Designing a minibinder against translation initiation factor IF-3

A glycine on a helix of bacterial translation initiation factor IF-3 leaves an open patch of backbone where a binder's side chains can come close. Our 64-residue minibinder starts out lying across it. All structures and outcomes here are computed predictions rather than measurements, and real binding may differ.

Target: MRITNISLDNKTKKTRVNGQIYAREVRLIDAEGEQAGVMSSREALAKAEAVGLDLVEISPNTAPPVCRIMDYGKYLFELSKRSKKKSKQVQVKEIKMRPVTDIGDYQVKMRKAGEFLDAGDKVKITVRFRGREMAYQDLGRDLLDRVVRDMQEHAVIEQTPRMEGRQMVMVLSPAKGK

Starting binder: PPSSFIITGVEIENGRLYLFLKSGDIRFIYLEEIRKVAEDDEYFYDIIAYYFSKAYQYRKRQLQ

Folding the sequences together gives this model.
Amino acid sequence: MRITNISLDNKTKKTRVNGQIYAREVRLIDAEGEQAGVMSSREALAKAEAVGLDLVEISPNTAPPVCRIMDYGKYLFELSKRSKKKSKQVQVKEIKMRPVTDIGDYQVKMRKAGEFLDAGDKVKITVRFRGREMAYQDLGRDLLDRVVRDMQEHAVIEQTPRMEGRQMVMVLSPAKGK
Amino acid sequence: PPSSFIITGVEIENGRLYLFLKSGDIRFIYLEEIRKVAEDDEYFYDIIAYYFSKAYQYRKRQLQ
């Protein structure tokens, strides 16, 4: 669990751009990365508009605030791509097994399970029974018990083994919850 | 130095913000990803408005 707090204080991480910049004067860094000096925010905005870019307040807490001319739309697009990876849309990856699985195949699948769990995903382990294999449900449970033991360092059980139709299903979550 | 990320049009459909680029590329961002960048509703809508404004500015310039 993260810190609980999400804190109750409303904090805004708003990056001010263009007309949202309240400061009367700013220190400007131009599109080439060179300091253009201190000037009015209105003048800085005009310079950004002249080159078809945006004025972005990158250091709001300095005096005067520092602003940079840059392509803010591209910046936001790239930031959203990184946020998707880090924000963890928790995915559930499925690993399918049969009630009787040779040791080599088992090890390959456990390596994949560990990689998914280390990446922050949940893993659904599905043991599929075909035909007469339905008589071997104990073997499926024994297999899932072994998976639990082998995955202890990577995972905790989110859903214990249960039959769902012709499959026995267990769900593992990553062990790190902090 | 012109940006390769010149936005000529924007549409929202099926939870996605589509960005139509001058290059002909079509890119998109899921709205929920924008919500994660923007910690509150005001910032979320400011980001959306920014993109629509860029597309509007492009089309306005083409008429001149």

That glycine is target Gly73, ringed by binder Phe5, Tyr50 and Tyr51. Each round mutates the working design, meaning the best binder so far.

Round 1 changes Glu33 to Leu, Lys36 to Ala and Asp40 to Gly. Glu33 forms a salt bridge with target Lys84, while the others only graze the surface. Predicted binding is weaker than for the starting design, which stays. The variant cannot be placed reliably, so the missing charge pair is only a suspect.

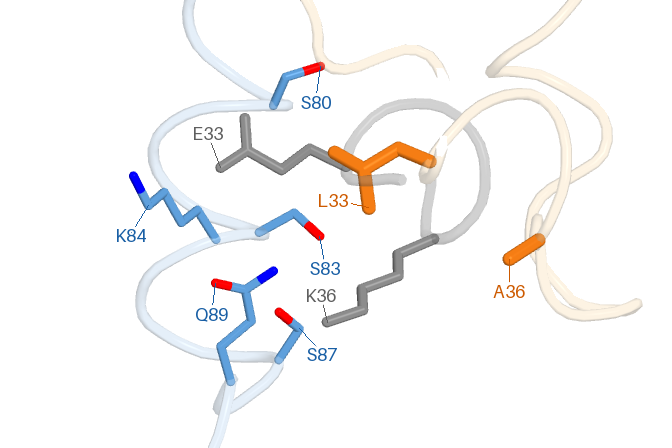
Glu33 to Leu and Lys36 to Ala near target Ser83, Lys84 and Ser87, with old side chains gray, new ones orange and target residues blue. These views use one predicted model apiece and draw its polar contacts as dashes; some don't hold up in repeat predictions, and the text doesn't count them.

Round 2 changes Glu39 to Ala, Tyr43 to Glu and Tyr51 to Phe. Glu39 and Tyr43 rest against target Lys13, Tyr43 also hydrogen bonds to target Tyr72, and Tyr51 bonds to the target backbone at Gly73 and Phe77. This sequence is predicted to bind more tightly and becomes the working design. In a shifted pose, Ala39 lies along target Lys11 to Lys13, and Phe51 covers target Gly73 and Leu76. Glu43 pairs with target Lys11 and bonds to the backbone of target Thr15. An acid plausibly suits this lysine-rich loop, though any of the three mutations could contribute.

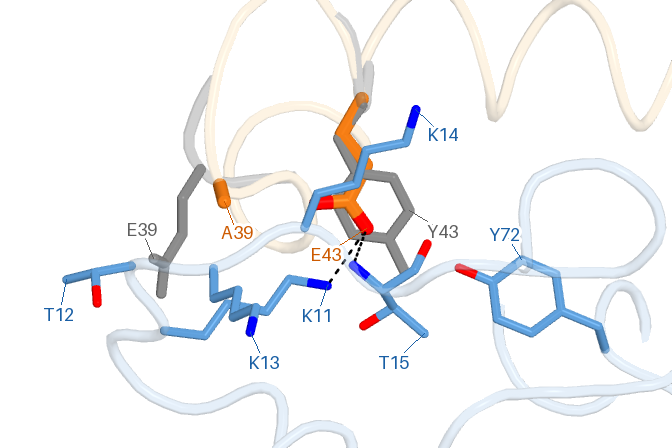
Tyr43 to Glu and Glu39 to Ala beside target Lys11 through Thr15.

Round 3 takes Ser3 to Ala, Phe5 to Asn and Glu13 to Val. Ser3 brushes target Asp71, Phe5 lies on target Gly73, Lys74 and Phe77, and Glu13 has no regular partner. Expected engagement falls sharply. No dependable pose emerges, but asparagine would poorly replace a broad nonpolar ring.

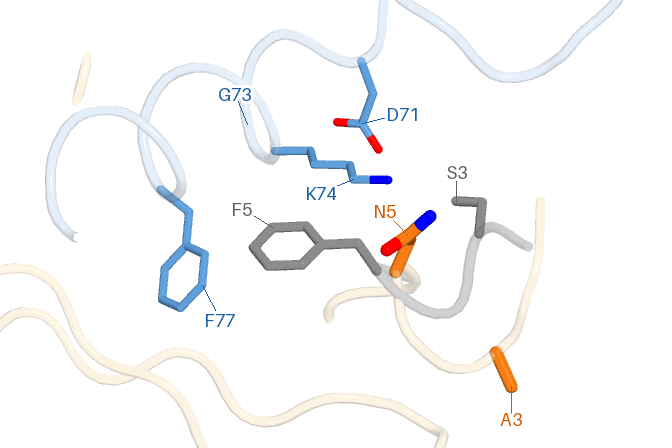
Phe5 to Asn and Ser3 to Ala near target Asp71, Gly73 and Phe77.

Round 4 changes Glu11 to Ala, Glu43 to Arg and Tyr50 to Lys. Glu11 is free, Glu43 holds the target's lysine loop, and Tyr50 sits against target Tyr72, hydrogen bonding to target Asp54 and the Gly73 backbone. Computed binding strength is far lower, with no trustworthy pose. Placing arginine among lysines and removing the ring could both hurt.

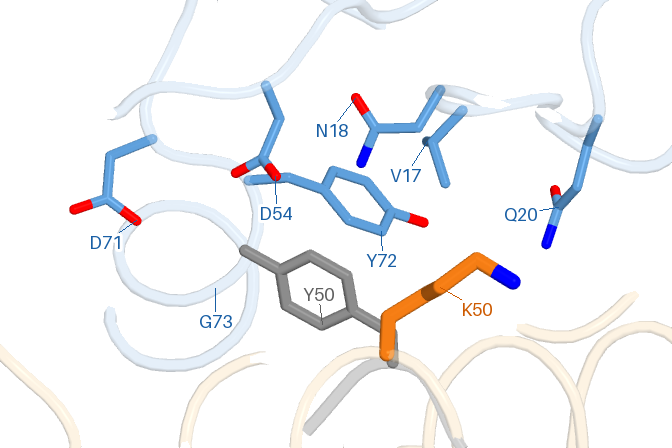
Tyr50 to Lys near target Asp54, Tyr72 and Gly73.

Round 5 changes Ser4 to Asp and Phe28 to Tyr. Ser4, in the opening loop, has no lasting contact, and Phe28, on the third strand, skims target Phe77. The variant is modelled to bind more tightly, and both mutations carry forward. The binder shifts, and Asp4 bridges to target Lys74 while Tyr28 remains marginal, making the new charge pair the likelier cause.

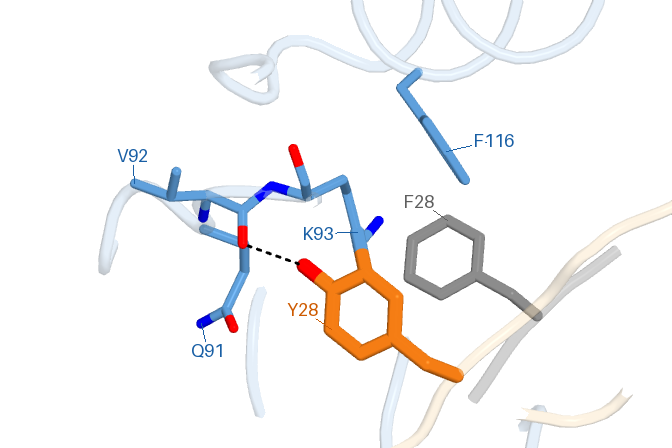
Phe28 to Tyr near target Gln91, Lys93 and Phe116.

Round 6 takes Glu13 to Asp, Glu33 to Gln and Tyr50 to Ala. Glu13 is unengaged, Glu33 now meets target Ser80 and Ser83, and Tyr50 still spans target Asp54, Tyr72 and Gly73. Predicted engagement is greatly reduced. The pose is uncertain, but alanine would presumably leave a gap where the ring sat.

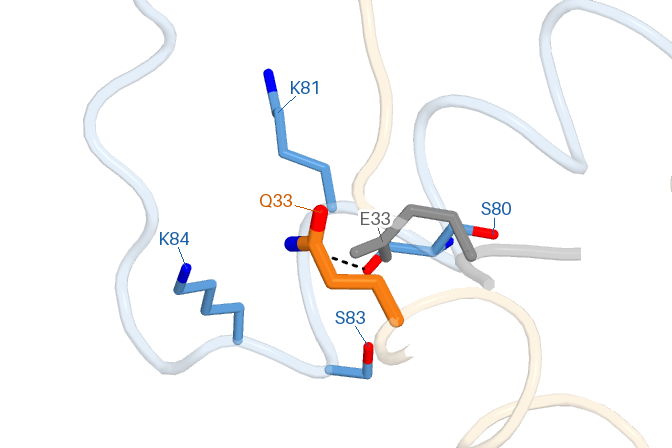
Glu33 to Gln near target Ser80, Ser83 and Lys84.

Round 7 changes Ile26 to Tyr, Glu33 to His and Tyr50 to Ile. Ile26 lacks a stable partner, while Glu33 and Tyr50 hydrogen bond to target Ser83 and Asp54 respectively. Expected affinity is much lower, and the placement is unresolved. Branched isoleucine may be a poor substitute for a flat ring.

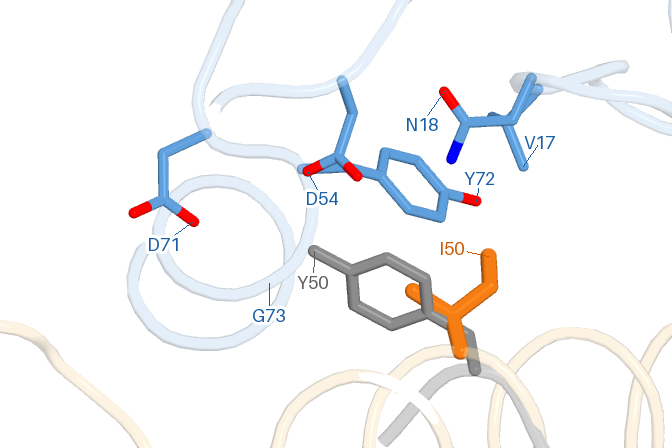
Tyr50 to Ile near target Asp54, Tyr72 and Gly73.

Round 8 changes Phe5 to Lys, Glu13 to Tyr and Arg27 to Met. Phe5 and Arg27 both lean on target Phe77, and Glu13 remains free. This sequence is predicted to bind far more loosely. Without a credible pose, my guess is that lysine fits badly beside target Lys74 and Phe77.

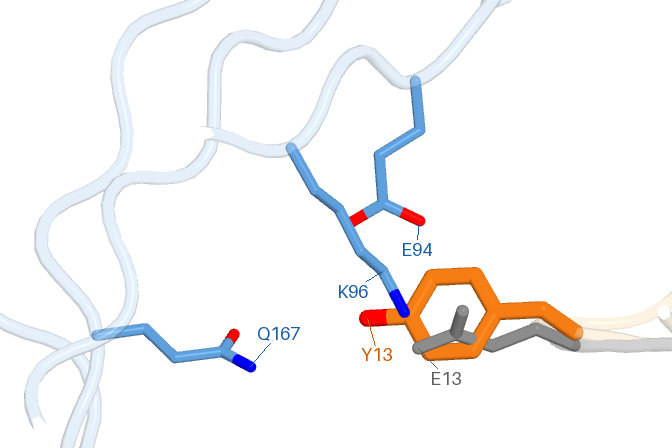
Glu13 to Tyr with target Glu94, Lys96 and Gln167.

Round 9 takes Glu13 to Asp, Tyr28 to Leu and Ile29 to Trp. Of these, only Ile29 presses firmly on the target, at Phe77. Modelled engagement drops. Tryptophan may be too bulky there, though no reliable structure shows it.

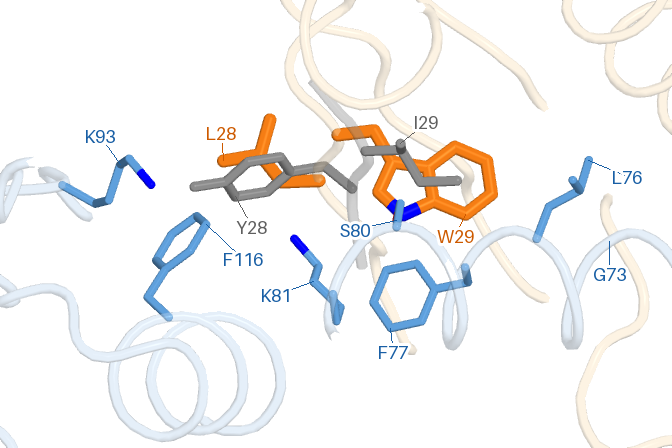
Ile29 to Trp and Tyr28 to Leu near target Leu76, Phe77 and Phe116.

Round 10 changes Ser3 to Tyr, Glu43 back to Tyr and Asp46 to Glu. The old residues make polar contacts with target Asp71, Thr15 and Lys14 respectively. Predicted binding is weaker than for the working design. The pose is unsettled, and disturbing any of those contacts might be responsible.

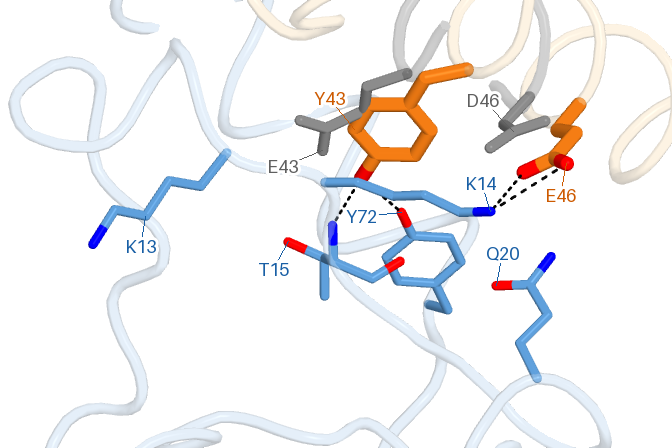
Glu43 to Tyr and Asp46 to Glu near target Lys14, Thr15 and Tyr72.

Round 11 changes Tyr30 to Pro and Glu43 to His. Tyr30 has no consistent contact, while Glu43 meets target Lys14 and Thr15. The variant is expected to bind more loosely. His43 touches both residues but lacks the backbone hydrogen bond, and in the shifted pose binder Val37 and Ile47 leave target Leu79 and Leu76. Proline may also distort the third strand.

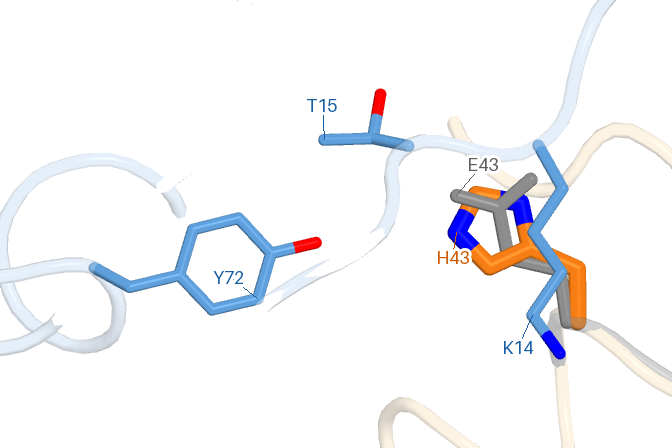
Glu43 to His beside target Lys14, Thr15 and Tyr72.

Round 12 takes Tyr30 to Arg and Tyr50 to Phe. Tyr30 is free, and Tyr50 hydrogen bonds to target Asp54 and Gly73. Computed engagement is about level, so the working design stands. The pose moves, bringing Arg30 near the like charge of target Lys84. Phe50 keeps the packing without the hydrogen bonds, suggesting that the ring matters more than its hydroxyl.

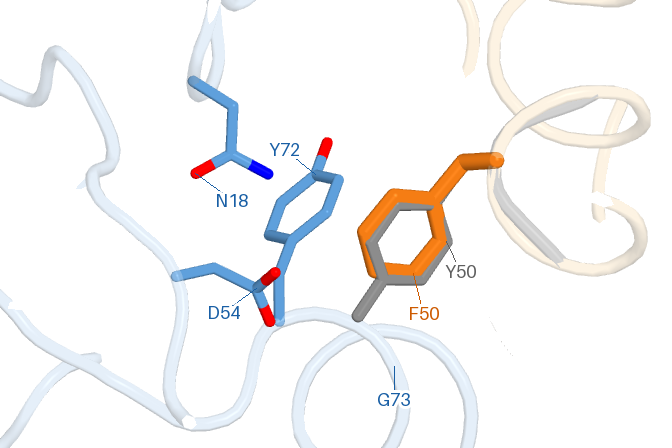
Tyr50 to Phe near target Asp54, Tyr72 and Gly73.

Round 13 changes Pro1 to Asn, Phe5 to Tyr and Asp46 to Ser. Pro1 grazes target Glu32, Phe5 covers target Gly73, and Asp46 pairs with target Lys14. Predicted affinity is far lower, with no convincing placement. An added hydroxyl in a snug spot or the missing salt bridge could explain it.

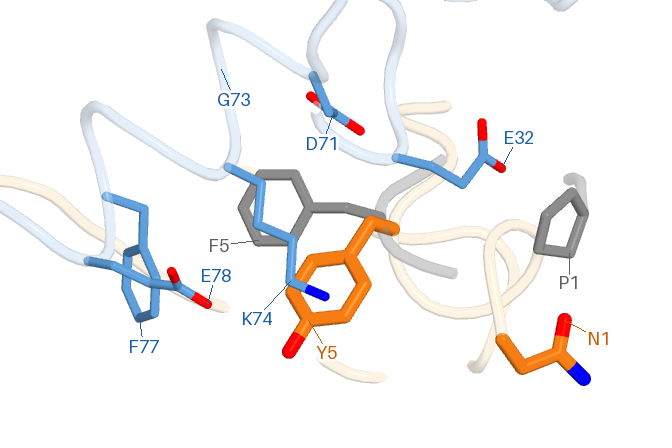
Phe5 to Tyr and Pro1 to Asn near target Glu32, Gly73 and Phe77.

Round 14 changes Arg16 to Asp, Arg27 to Lys and Tyr30 to Asp, all on the binder's strands. Only Arg27 has a steady contact, with target Phe77. This sequence is predicted to bind much more tightly and becomes the working design. Both aspartates bridge to target Lys93, and Lys27 keeps its packing while pairing with target Glu115. As the pose shifts, binder Glu11, Glu13 and Tyr18 reach target Lys112. Together, the mutations seem to recruit a second surface through complementary charge.

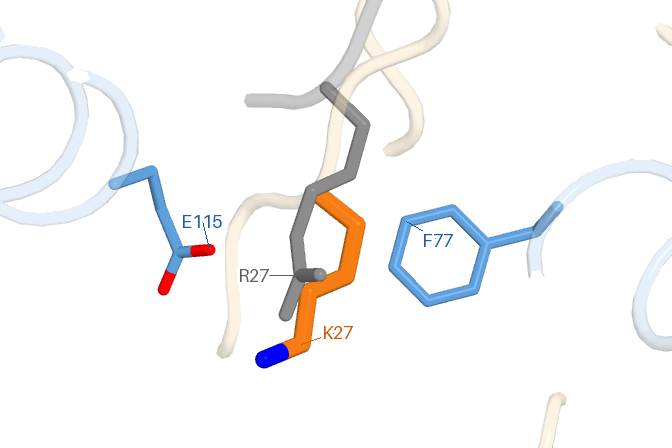
Arg27 to Lys beside target Phe77 and Glu115.

Round 15 takes Phe5 to Pro, Tyr18 to Phe and Glu43 to Ser. Phe5 sits over target Gly73, Tyr18 against target Lys112 and Phe116, and Glu43 on the target's lysine loop. Modelled engagement is greatly reduced. Phe18 keeps its contacts and binder Ile26 gains target Lys112, but Pro5 disengages, Ser43 scarcely reaches target Lys14, and binder Asp4 loses its salt bridge. That points toward positions 5 and 43.

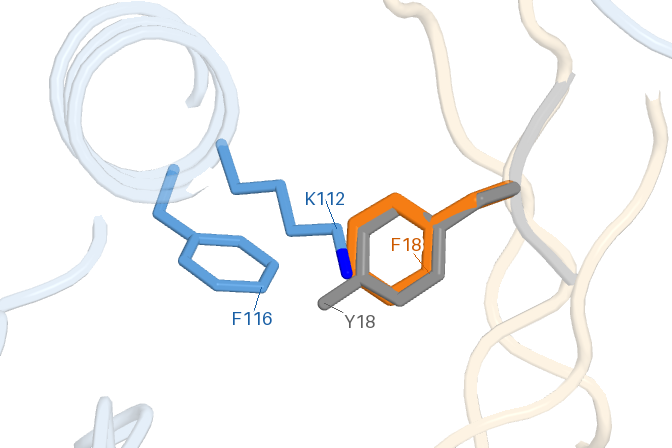
Tyr18 to Phe beside target Lys112 and Phe116.

The best design combines the mutations of rounds 2, 5 and 14. Its interface is confidently modelled, and it is predicted to bind far better than the start.

Final binder: PPSDFIITGVEIENGDLYLFLKSGDIKYIDLEEIRKVAADDEEFYDIIAYFFSKAYQYRKRQLQ

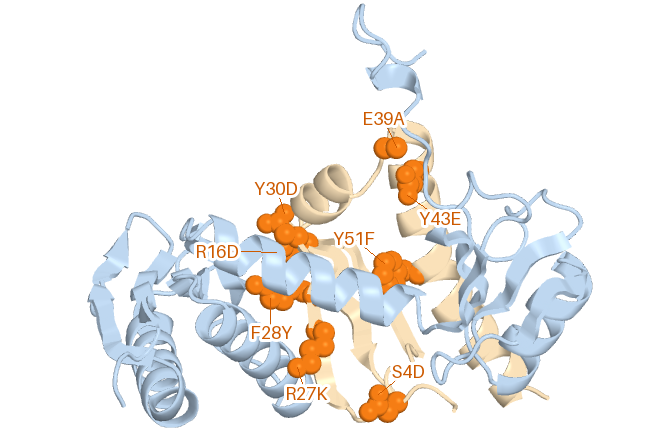
The final complex, with the target pale blue, the binder pale orange and side chains that differ from the start as orange spheres.

The predictions favor a nonpolar core over target Gly73, Leu76 and Phe77, built from phenylalanines at binder positions 5 and 51, tyrosine or phenylalanine at 50, and isoleucines at 29 and 47. Around it they favor matched charges: binder acids at 42, 43 and 46 by target Lys14, at 4 for target Lys74, at 16 and 30 for target Lys93, and at 11 and 13 for target Lys112, plus lysine at 27 for target Glu115. Because mutations came in groups, individual preferences remain inferences. With that caution, the predictions argue against replacing binder Phe5 or Glu43, removing the ring at 50, enlarging 29, or putting proline in the third strand.